# Refining a helical minibinder against a DUF6265 domain-containing protein

## The starting design and its seat on the target

The target was a DUF6265 domain-containing protein from *Chryseobacterium*, and the binder was a minibinder of 94 residues. No binding was measured for any design; the structures and effects described here are outputs of a structure prediction model.

Target sequence: MKTKLILSAVLMTIFCSWTAKQNELEKMEWLIGTWKTQTPKGVLYETWTKKSNTEFQAKSYYLNKKDTIMFEFVRLVEKDQKLHYIVSVNGQHDEQPVDFVSTAVSNSTSLVFENPQNDFPQIITYKKIHKDSLIAEISGTMNGKKGKHAFPMKKIK

Starting design: DFVDELEEAFDKADDDEAEEVVIRNFKRFRRYFAARGKDGSAVFFLFLRYLFTDDLEELIEEAEEIIEDLKDNEEIVRVAKILLRLFAREARRQ

The two are predicted to dock like this:
């Protein structure tokens, strides 16, 4: 009798801890895959991969005629129940990665990342429209003027 | 110096090659602008819009405004002028 109660209490404690630690990034597994948007000058691709239970990574790249440009590298990292969207130009060895932190208005289908100290953008958003459709957007203020650009993307893998 | 190299390569490029010169140097552009604060960001965002819009007349007008607004930042203005020349060459081809 007492041994069964003690074991059940321990299992409930372990289960609650695991649930609390996994919630934010696990909700974002729909990002995993390759996303595409057509542009006037070429095609933008963004490929998300799962590196661990606490980190996703993305590479965005642009195909223009015969040229391929690696646009940006992103680490999406869960720390202290927030998501960190960490951007660099030259992969993980960039001298000046930029950290955008998820806001309280973010949820499983609408992510808002902010860095008010960045020159532009200060806001990055991802909105899931359907299982294979999202809108990414960058926005903020640049030299006293508002700017934004949306990237409607479709999952291809 | 990156700007000197870019100007030389762009000056040697014909109309078919001009865009490729700029695009091949995208990573160097990104790094160059990231080191230069709000002035660098303004010029970089102009290049980003070039990749995603067909409205070259609007981009030309904005580039001219940025060049005038940043005229005391000689090095950034040199890069902005390269982009302006690219936009003008592409508008002529269209």
């Amino acid at each position: 009798m007492k041994t069964k109660l003690i074991l059940s209490a321990v299992l409930m404690t372990i289960f609650c801890s695991w649930t609390a630690k996994q919630n934010e990034l696990e909700k974002m597994e729909w990002l995993i895959g390759t996303w595409k948007t057509q542009t006037p000058k070429g095609v933008l691709y963004e490929t998300w991969t799962k590196k661990s239970n606490t980190e996703f990574q993305a590479k965005s790249y642009y195909l223009n005629k015969k040229d391929t440009i690696m646009f940006e590298f992103v680490r999406l990292v869960e720390k202290d129940q927030k998501l960190h969207y960490i951007v660099s130009v030259n992969g993980q060895h960039d001298e000046q990665p930029v950290d955008f932190v998820s806001t309280a208005v973010s949820n499983s289908t609408s992510l808002v990342f902010e860095n008010p100290q960045n020159d532009f953008p200060q806001i990055i958003t991802y909105k899931k429209i359907h299982k294979d459709s999202l809108i990414a957007e960058i926005s903020g203020t640049m030299n006293g003027k508002k700017g934004k650009h949306a990237f409607p993307m479709k999952k291809i893998k | 110096d990156f700007v000197d190299e870019l100007e030389e390569a762009f000056d040697k490029a014909d109309d078919d090659e001009a865009e490729e010169v700029v695009i091949r140097n995208f990573k160097r552009f990104r790094r160059y602008f990231a080191a230069r604060g709000k002035d660098g960001s303004a010029v970089f965002f102009l290049f980003l819009r070039y990749l995603f819009t067909d409205d070259l007349e609007e981009l030309i007008e904005e580039a001219e405004e940025i060049i005038e607004d940043l005229k005391d930042n000689e090095e950034i203005v040199r890069v902005a002028k390269i982009l302006l020349r690219l936009f003008a060459r592409e508008a002529r081809r269209q």

In the modelled complex, helices 2 and 4 of the binder lay across a strand-rich face of the target. From helix 2, I23 and F26 packed on target I69, while E19 hydrogen-bonded to target N64. On helix 3, R30 formed a salt bridge with target E72. Helix 4 supplied F45 against target F120 and M142, and F52 against a greasy group that included target L44 and F71. On helix 5, E65 paired with target K145. Each variant below was built from the working design, which was replaced only when a variant was predicted to be better.

## Helix 4 beside target M142 and N143

The first variant carried K to Q at position 38 and F to Y at position 45. K38 had made a backbone hydrogen bond to target D119, and F45 had packed on target F120 and M142. Once both edits were introduced, the binder became a tighter one by prediction, and the variant became the working design. Q38 had no steady contact of its own, whereas Y45 kept both of its partners and also reached target G147. A plausible reason is that tyrosine preserved the aromatic ring while adding a polar hydroxyl, though the pair was not separated.

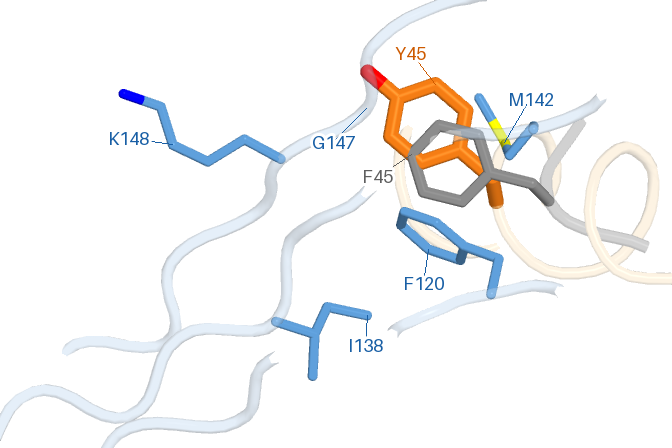
Close-up of F45Y with target F120, I138, M142, G147 and K148; the old side chain is gray, the new one orange and the target's residues blue. The close-ups each come from a single predicted structure, whose polar contacts are dashed; the text follows the consensus of the predictions, so the two can differ.

The next variant made a single edit, A to Q at position 42, where the small alanine had only grazed target M142. Put simply, this edit was predicted to make the binder stick to the target much more tightly, and it was carried forward. Q42 packed on target M142 and N143 and hydrogen-bonded to N143, and the side chain of Q38 now hydrogen-bonded to the backbone of target D119. The likely reason is that a longer, polar side chain could reach a polar neighbor that alanine could not.

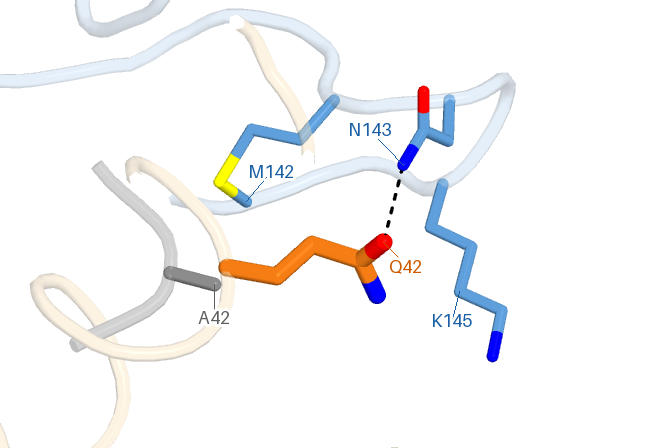
Close-up of A42Q with target M142, N143 and K145.

Three edits followed together: R to H at position 31, Q to R at position 38 and Y to T at position 45. R31 had packed on target V89 and paired with target E95. The side chain of Q38 had hydrogen-bonded to the backbone of target D119, T141 and N143, and that of Y45 to the backbone of target K148. Against the running best, the triple edit likely lost on binding, and by a wide margin, so the working design stood. The model could not place this variant reliably, so there were no new contacts to interpret and no single edit to blame.

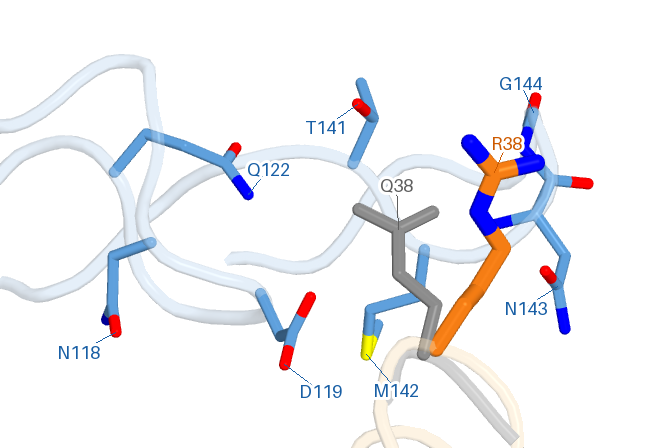
Close-up of Q38R, with the variant laid onto the earlier design's pose, and target N118, D119, Q122, T141, M142, N143 and G144.

## Helix 2 over the strand face

Attention moved to helix 2 with R to L at position 28, a residue that had no steady target contact. The annotation for this edit would read: probably a neutral change. The working design was kept. L28 did not touch the target steadily either, which fits the absence of any clear predicted effect.

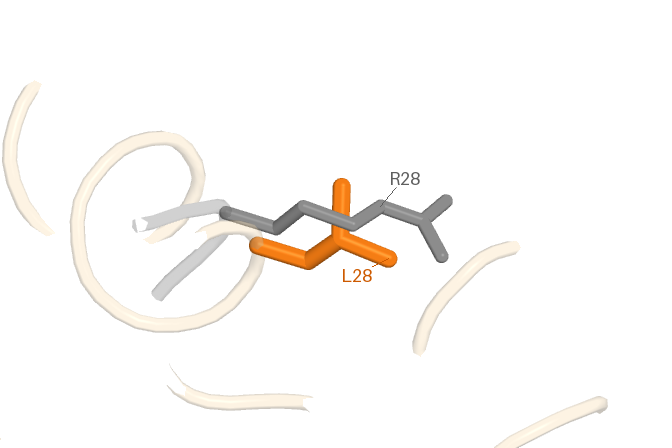
Close-up of R28L, with no target residue close enough to be drawn.

The same edit returned in company, with K to F at position 27 and I to V at position 66. K27 had packed on target V89 and hydrogen-bonded to target N90; R28 and I66 had no steady contacts. As a result of the three edits, affinity was predicted to increase, and the variant became the working design. F27 now packed on target L44, Y62, I69 and F71, and L28 on I69, while V66 still touched nothing. The gain may reflect an aromatic ring settling on a largely hydrophobic patch. R to L at position 28 had been neutral alone, but the contribution of the other two edits was not isolated.

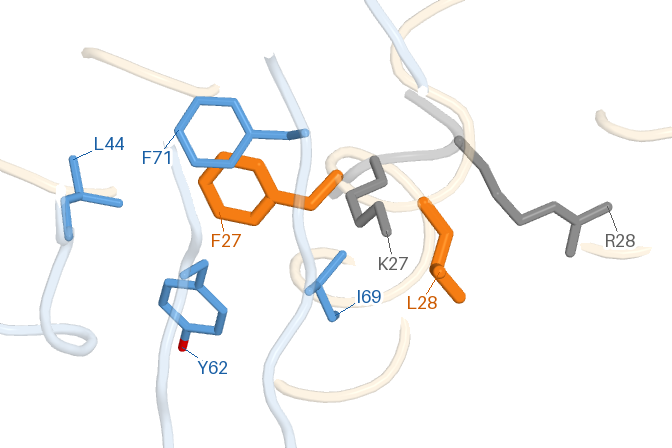
Close-up of K27F and R28L, with the old binder laid onto the new pose, and target L44, Y62, I69 and F71.

## Helix 4 and the charged position on helix 3

The next variant joined Q to S at position 38 with L to R at position 51. Q38 held its three hydrogen bonds to the target backbone, while L51 packed on target K41 and made a backbone hydrogen bond to target T39. Once these edits were introduced, the binder became a far weaker one by prediction, and the variant was set aside. S38 still packed on target M142 and N143 but lost all three hydrogen bonds; R51 kept the T39 bond and gained one to the backbone of K41. Serine was probably too short to replace glutamine, although R51 may have contributed to the loss.

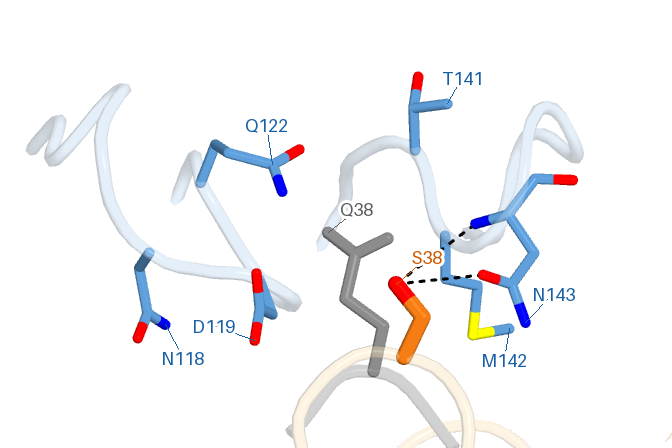
Close-up of Q38S with target N118, D119, Q122, T141, M142 and N143.

Another triple edit placed L at position 30 instead of R, A at position 41 instead of S, and Y at position 56 instead of L. R30 had paired with target E72 and packed on target V89, S41 had packed on target M142, and L56 had touched nothing steadily. Put simply, these edits were predicted to make the binder stick to the target less tightly, and the working design remained. L30 packed on target F71 and V89, A41 on D119 and M142, and Y56 gained contact with K41. Loss of the positive charge facing E72 is a likely contributor, but the edits came together.

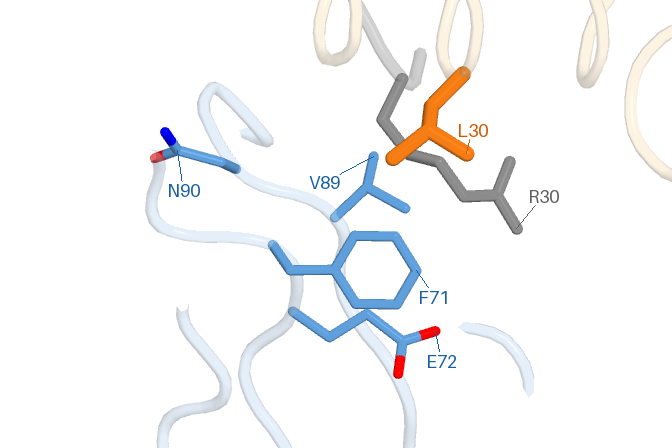
Close-up of R30L with target F71, E72, V89 and N90.

Position 30 was then changed from R to K, alongside Y to F at position 50, where the tyrosine had packed on target K41. Against the running best, this pair likely tied on binding and was not carried forward. K30 retained the salt bridge with target E72 and the packing on V89, and F50 still packed on K41. The tie is consistent with both the positive charge at 30 and the aromatic ring at 50 having been preserved.

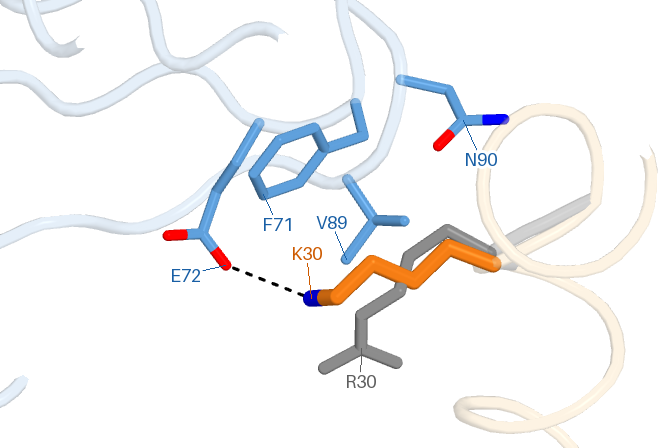
Close-up of R30K with target F71, E72, V89 and N90.

## Charge and packing across helices 2 and 4

The following variant combined R to Y at position 24, L to T at position 28 and L to E at position 51. R24 had paired with target D67 and packed on I69, L28 had also packed on I69, and L51 had contacted target T39 and K41. The annotation here would be: probably a much worse binder. The working design was retained. Y24 kept only the I69 contact, T28 had no steady contact, and E51 made only marginal ones, without the backbone hydrogen bond to T39. The loss of hydrophobic packing may explain the drop, but its source among the three edits is unknown.

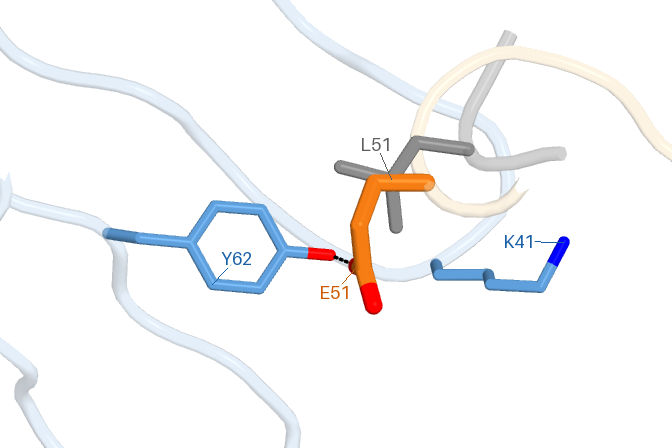
Close-up of L51E with target K41 and Y62.

Next came I to W at position 23 with Y to N at position 45. I23 had packed on target Y62, and Y45 on target F120, M142, G147 and K148. As a result of the two edits, affinity was predicted to fall sharply, and the variant was rejected. W23 spread over target K41, L44, Y62 and F71, yet N45 kept only M142 and a new hydrogen bond to H149. Asparagine is polar but has no aromatic ring, which may have mattered at 45; W23 could equally have contributed.

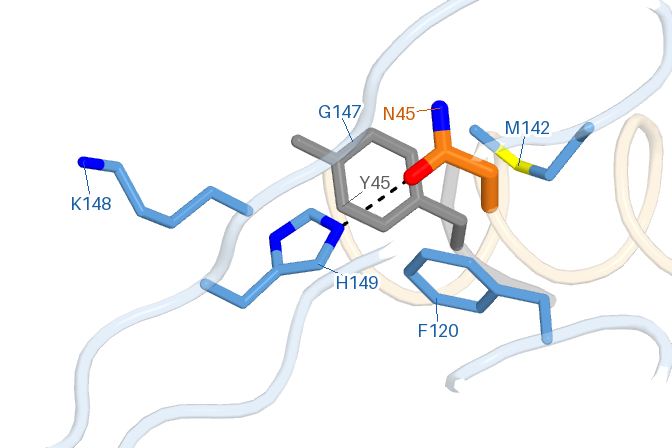
Close-up of Y45N with target F120, M142, G147, K148 and H149.

Helix 2 was then altered by E to W at position 19 and R to D at position 24. E19 had paired with target K41, and R24 with target D67. Once the two edits were introduced, the binder became a weaker one by prediction, and the working design held its place. W19 packed on target K41 and L44, while D24 contacted Y62 through packing and a hydrogen bond. Two pairings of opposite charge had disappeared together, which probably outweighed the new contacts.

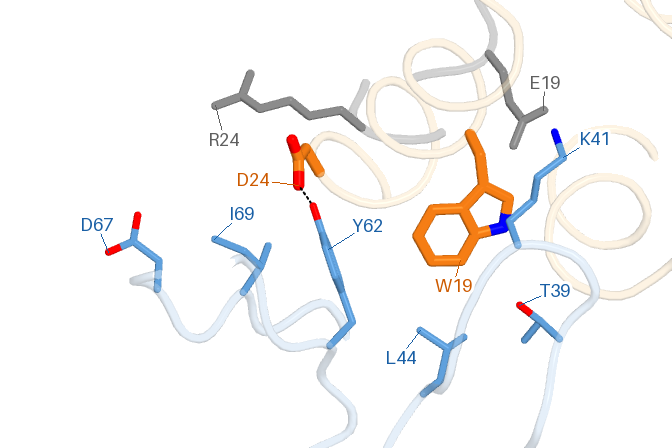
Close-up of R24D and E19W with target T39, K41, L44, Y62, D67 and I69.

A further variant carried F to L at position 27, Q to V at position 42 and Y to M at position 45. F27 had covered target L44, Y62, I69 and F71, Q42 had hydrogen-bonded to target N143, and Y45 to the backbone of target K148. Put simply, the three edits were predicted to make the binder stick to the target far less tightly, and they were dropped. The binder shifted on the target: L27 packed on F71, E72 and V89, V42 had only marginal contacts, and M45 lost the K148 hydrogen bond. Replacing polar groups with purely hydrophobic ones at 42 and 45 may have been costly, but the shift obscures the individual effects.

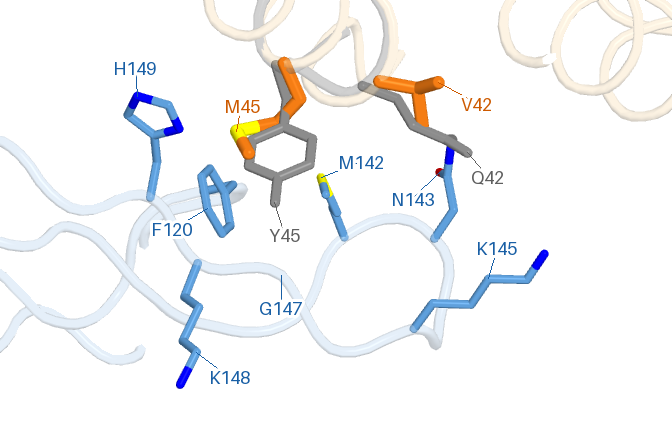
Close-up of Y45M and Q42V with target F120, M142, N143, K145, G147, K148 and H149.

## Helix 3, the loop near target P40, and helix 2

R to L at position 30 was next tried alone, again removing the residue that paired with target E72 and packed on V89. Against the running best, it likely lost on binding, and heavily, so the working design stayed. L30 had no steady target contact, and F27 no longer packed on target Y62 or I69. The result supports the inference that leucine could not replace the positive charge beside E72.

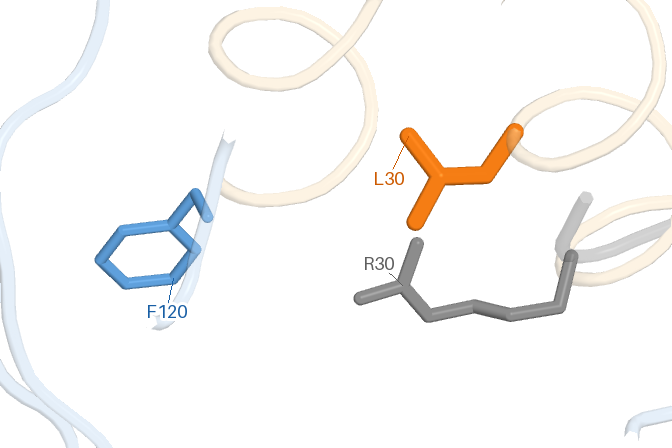
Close-up of R30L, with the old binder laid onto the new pose, and target F120.

In the loop after helix 4, D to L was introduced at position 54, where the aspartate had packed on target P40. The annotation would read: probably a neutral change. It was not adopted. L54 packed on P40 as well, so the local contact appears not to have depended on the negative charge.

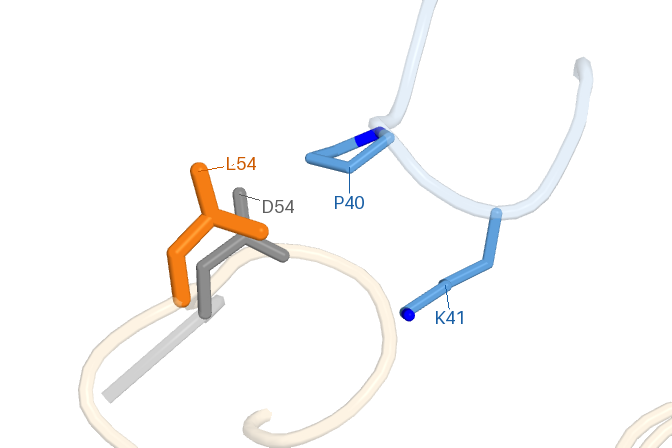
Close-up of D54L with target P40 and K41.

The last variant paired F to R at position 27 with D to E at position 69. F27 had packed on target L44, Y62, I69 and F71, and D69 had formed a salt bridge with target K145. As a result of these edits, affinity was predicted to decrease greatly, and the variant was discarded. E69 kept its salt bridge, but R27 made only slight contact with target M70, V89 and N90. A charged side chain was probably a poor substitute for an aromatic one on this patch.

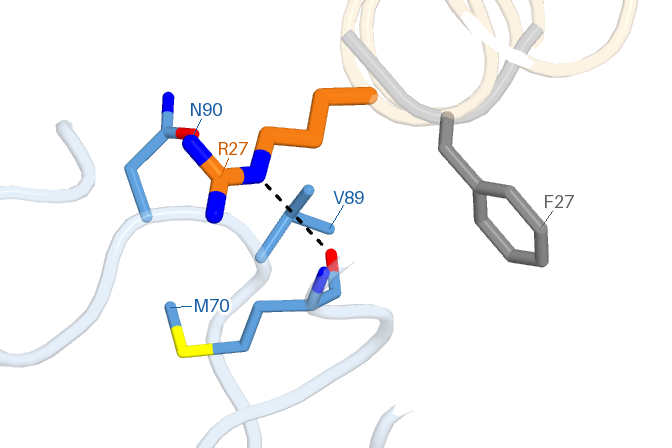
Close-up of F27R, with the old binder laid onto the new pose, and target M70, V89 and N90.

## The final design

The best design was therefore the one that had gained F27, L28 and V66 on top of Q38, Q42 and Y45. It was predicted to bind far better than the starting design, with a confidently modelled interface.

Final design: DFVDELEEAFDKADDDEAEEVVIRNFFLFRRYFAARGQDGSQVFYLFLRYLFTDDLEELIEEAEEVIEDLKDNEEIVRVAKILLRLFAREARRQ

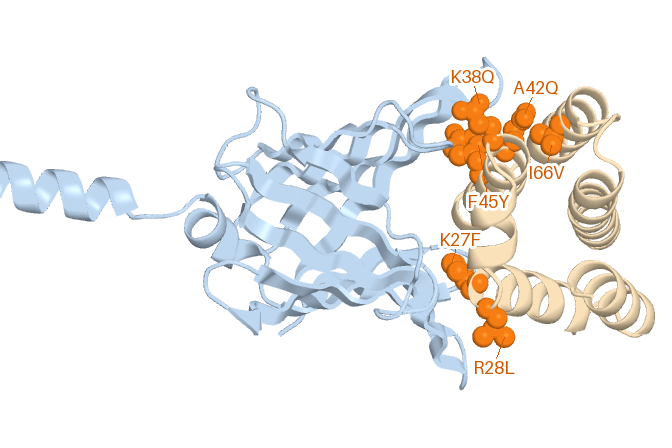
The whole final complex, with the target pale blue, the binder pale orange and the side chains that differ from the start shown as orange spheres.

## What this target wants from a binder

The predictions favored a polar, well-fitted helix 4 beside target M142 and N143. Glutamine at 42 had the clearest support, since it was tested alone. Tyrosine was the best residue seen at 45, where threonine, asparagine and methionine all appeared in much weaker variants, though always with other edits. Glutamine at 38 reached the target backbone; serine and arginine there also fared badly, again in company.

On helix 2, the patch formed by target L44, Y62, I69 and F71 appeared to favor phenylalanine at 27, with leucine and arginine both appearing in much weaker combinations. Arginine at 24, opposite target D67, seemed worth keeping, as did leucine at 51, but neither was tested alone. At position 30, facing target E72, a positive charge was favored: leucine was harmful by itself, whereas lysine was tolerated alongside phenylalanine at 50. Position 54 accepted leucine without a clear change.

The predictions thus advise against removing the charge at 30, against placing a charged side chain at 27, and against trading the polar groups at 38, 42 and 45 for new contacts elsewhere. Added contacts alone were a poor guide, since several weaker variants had gained some.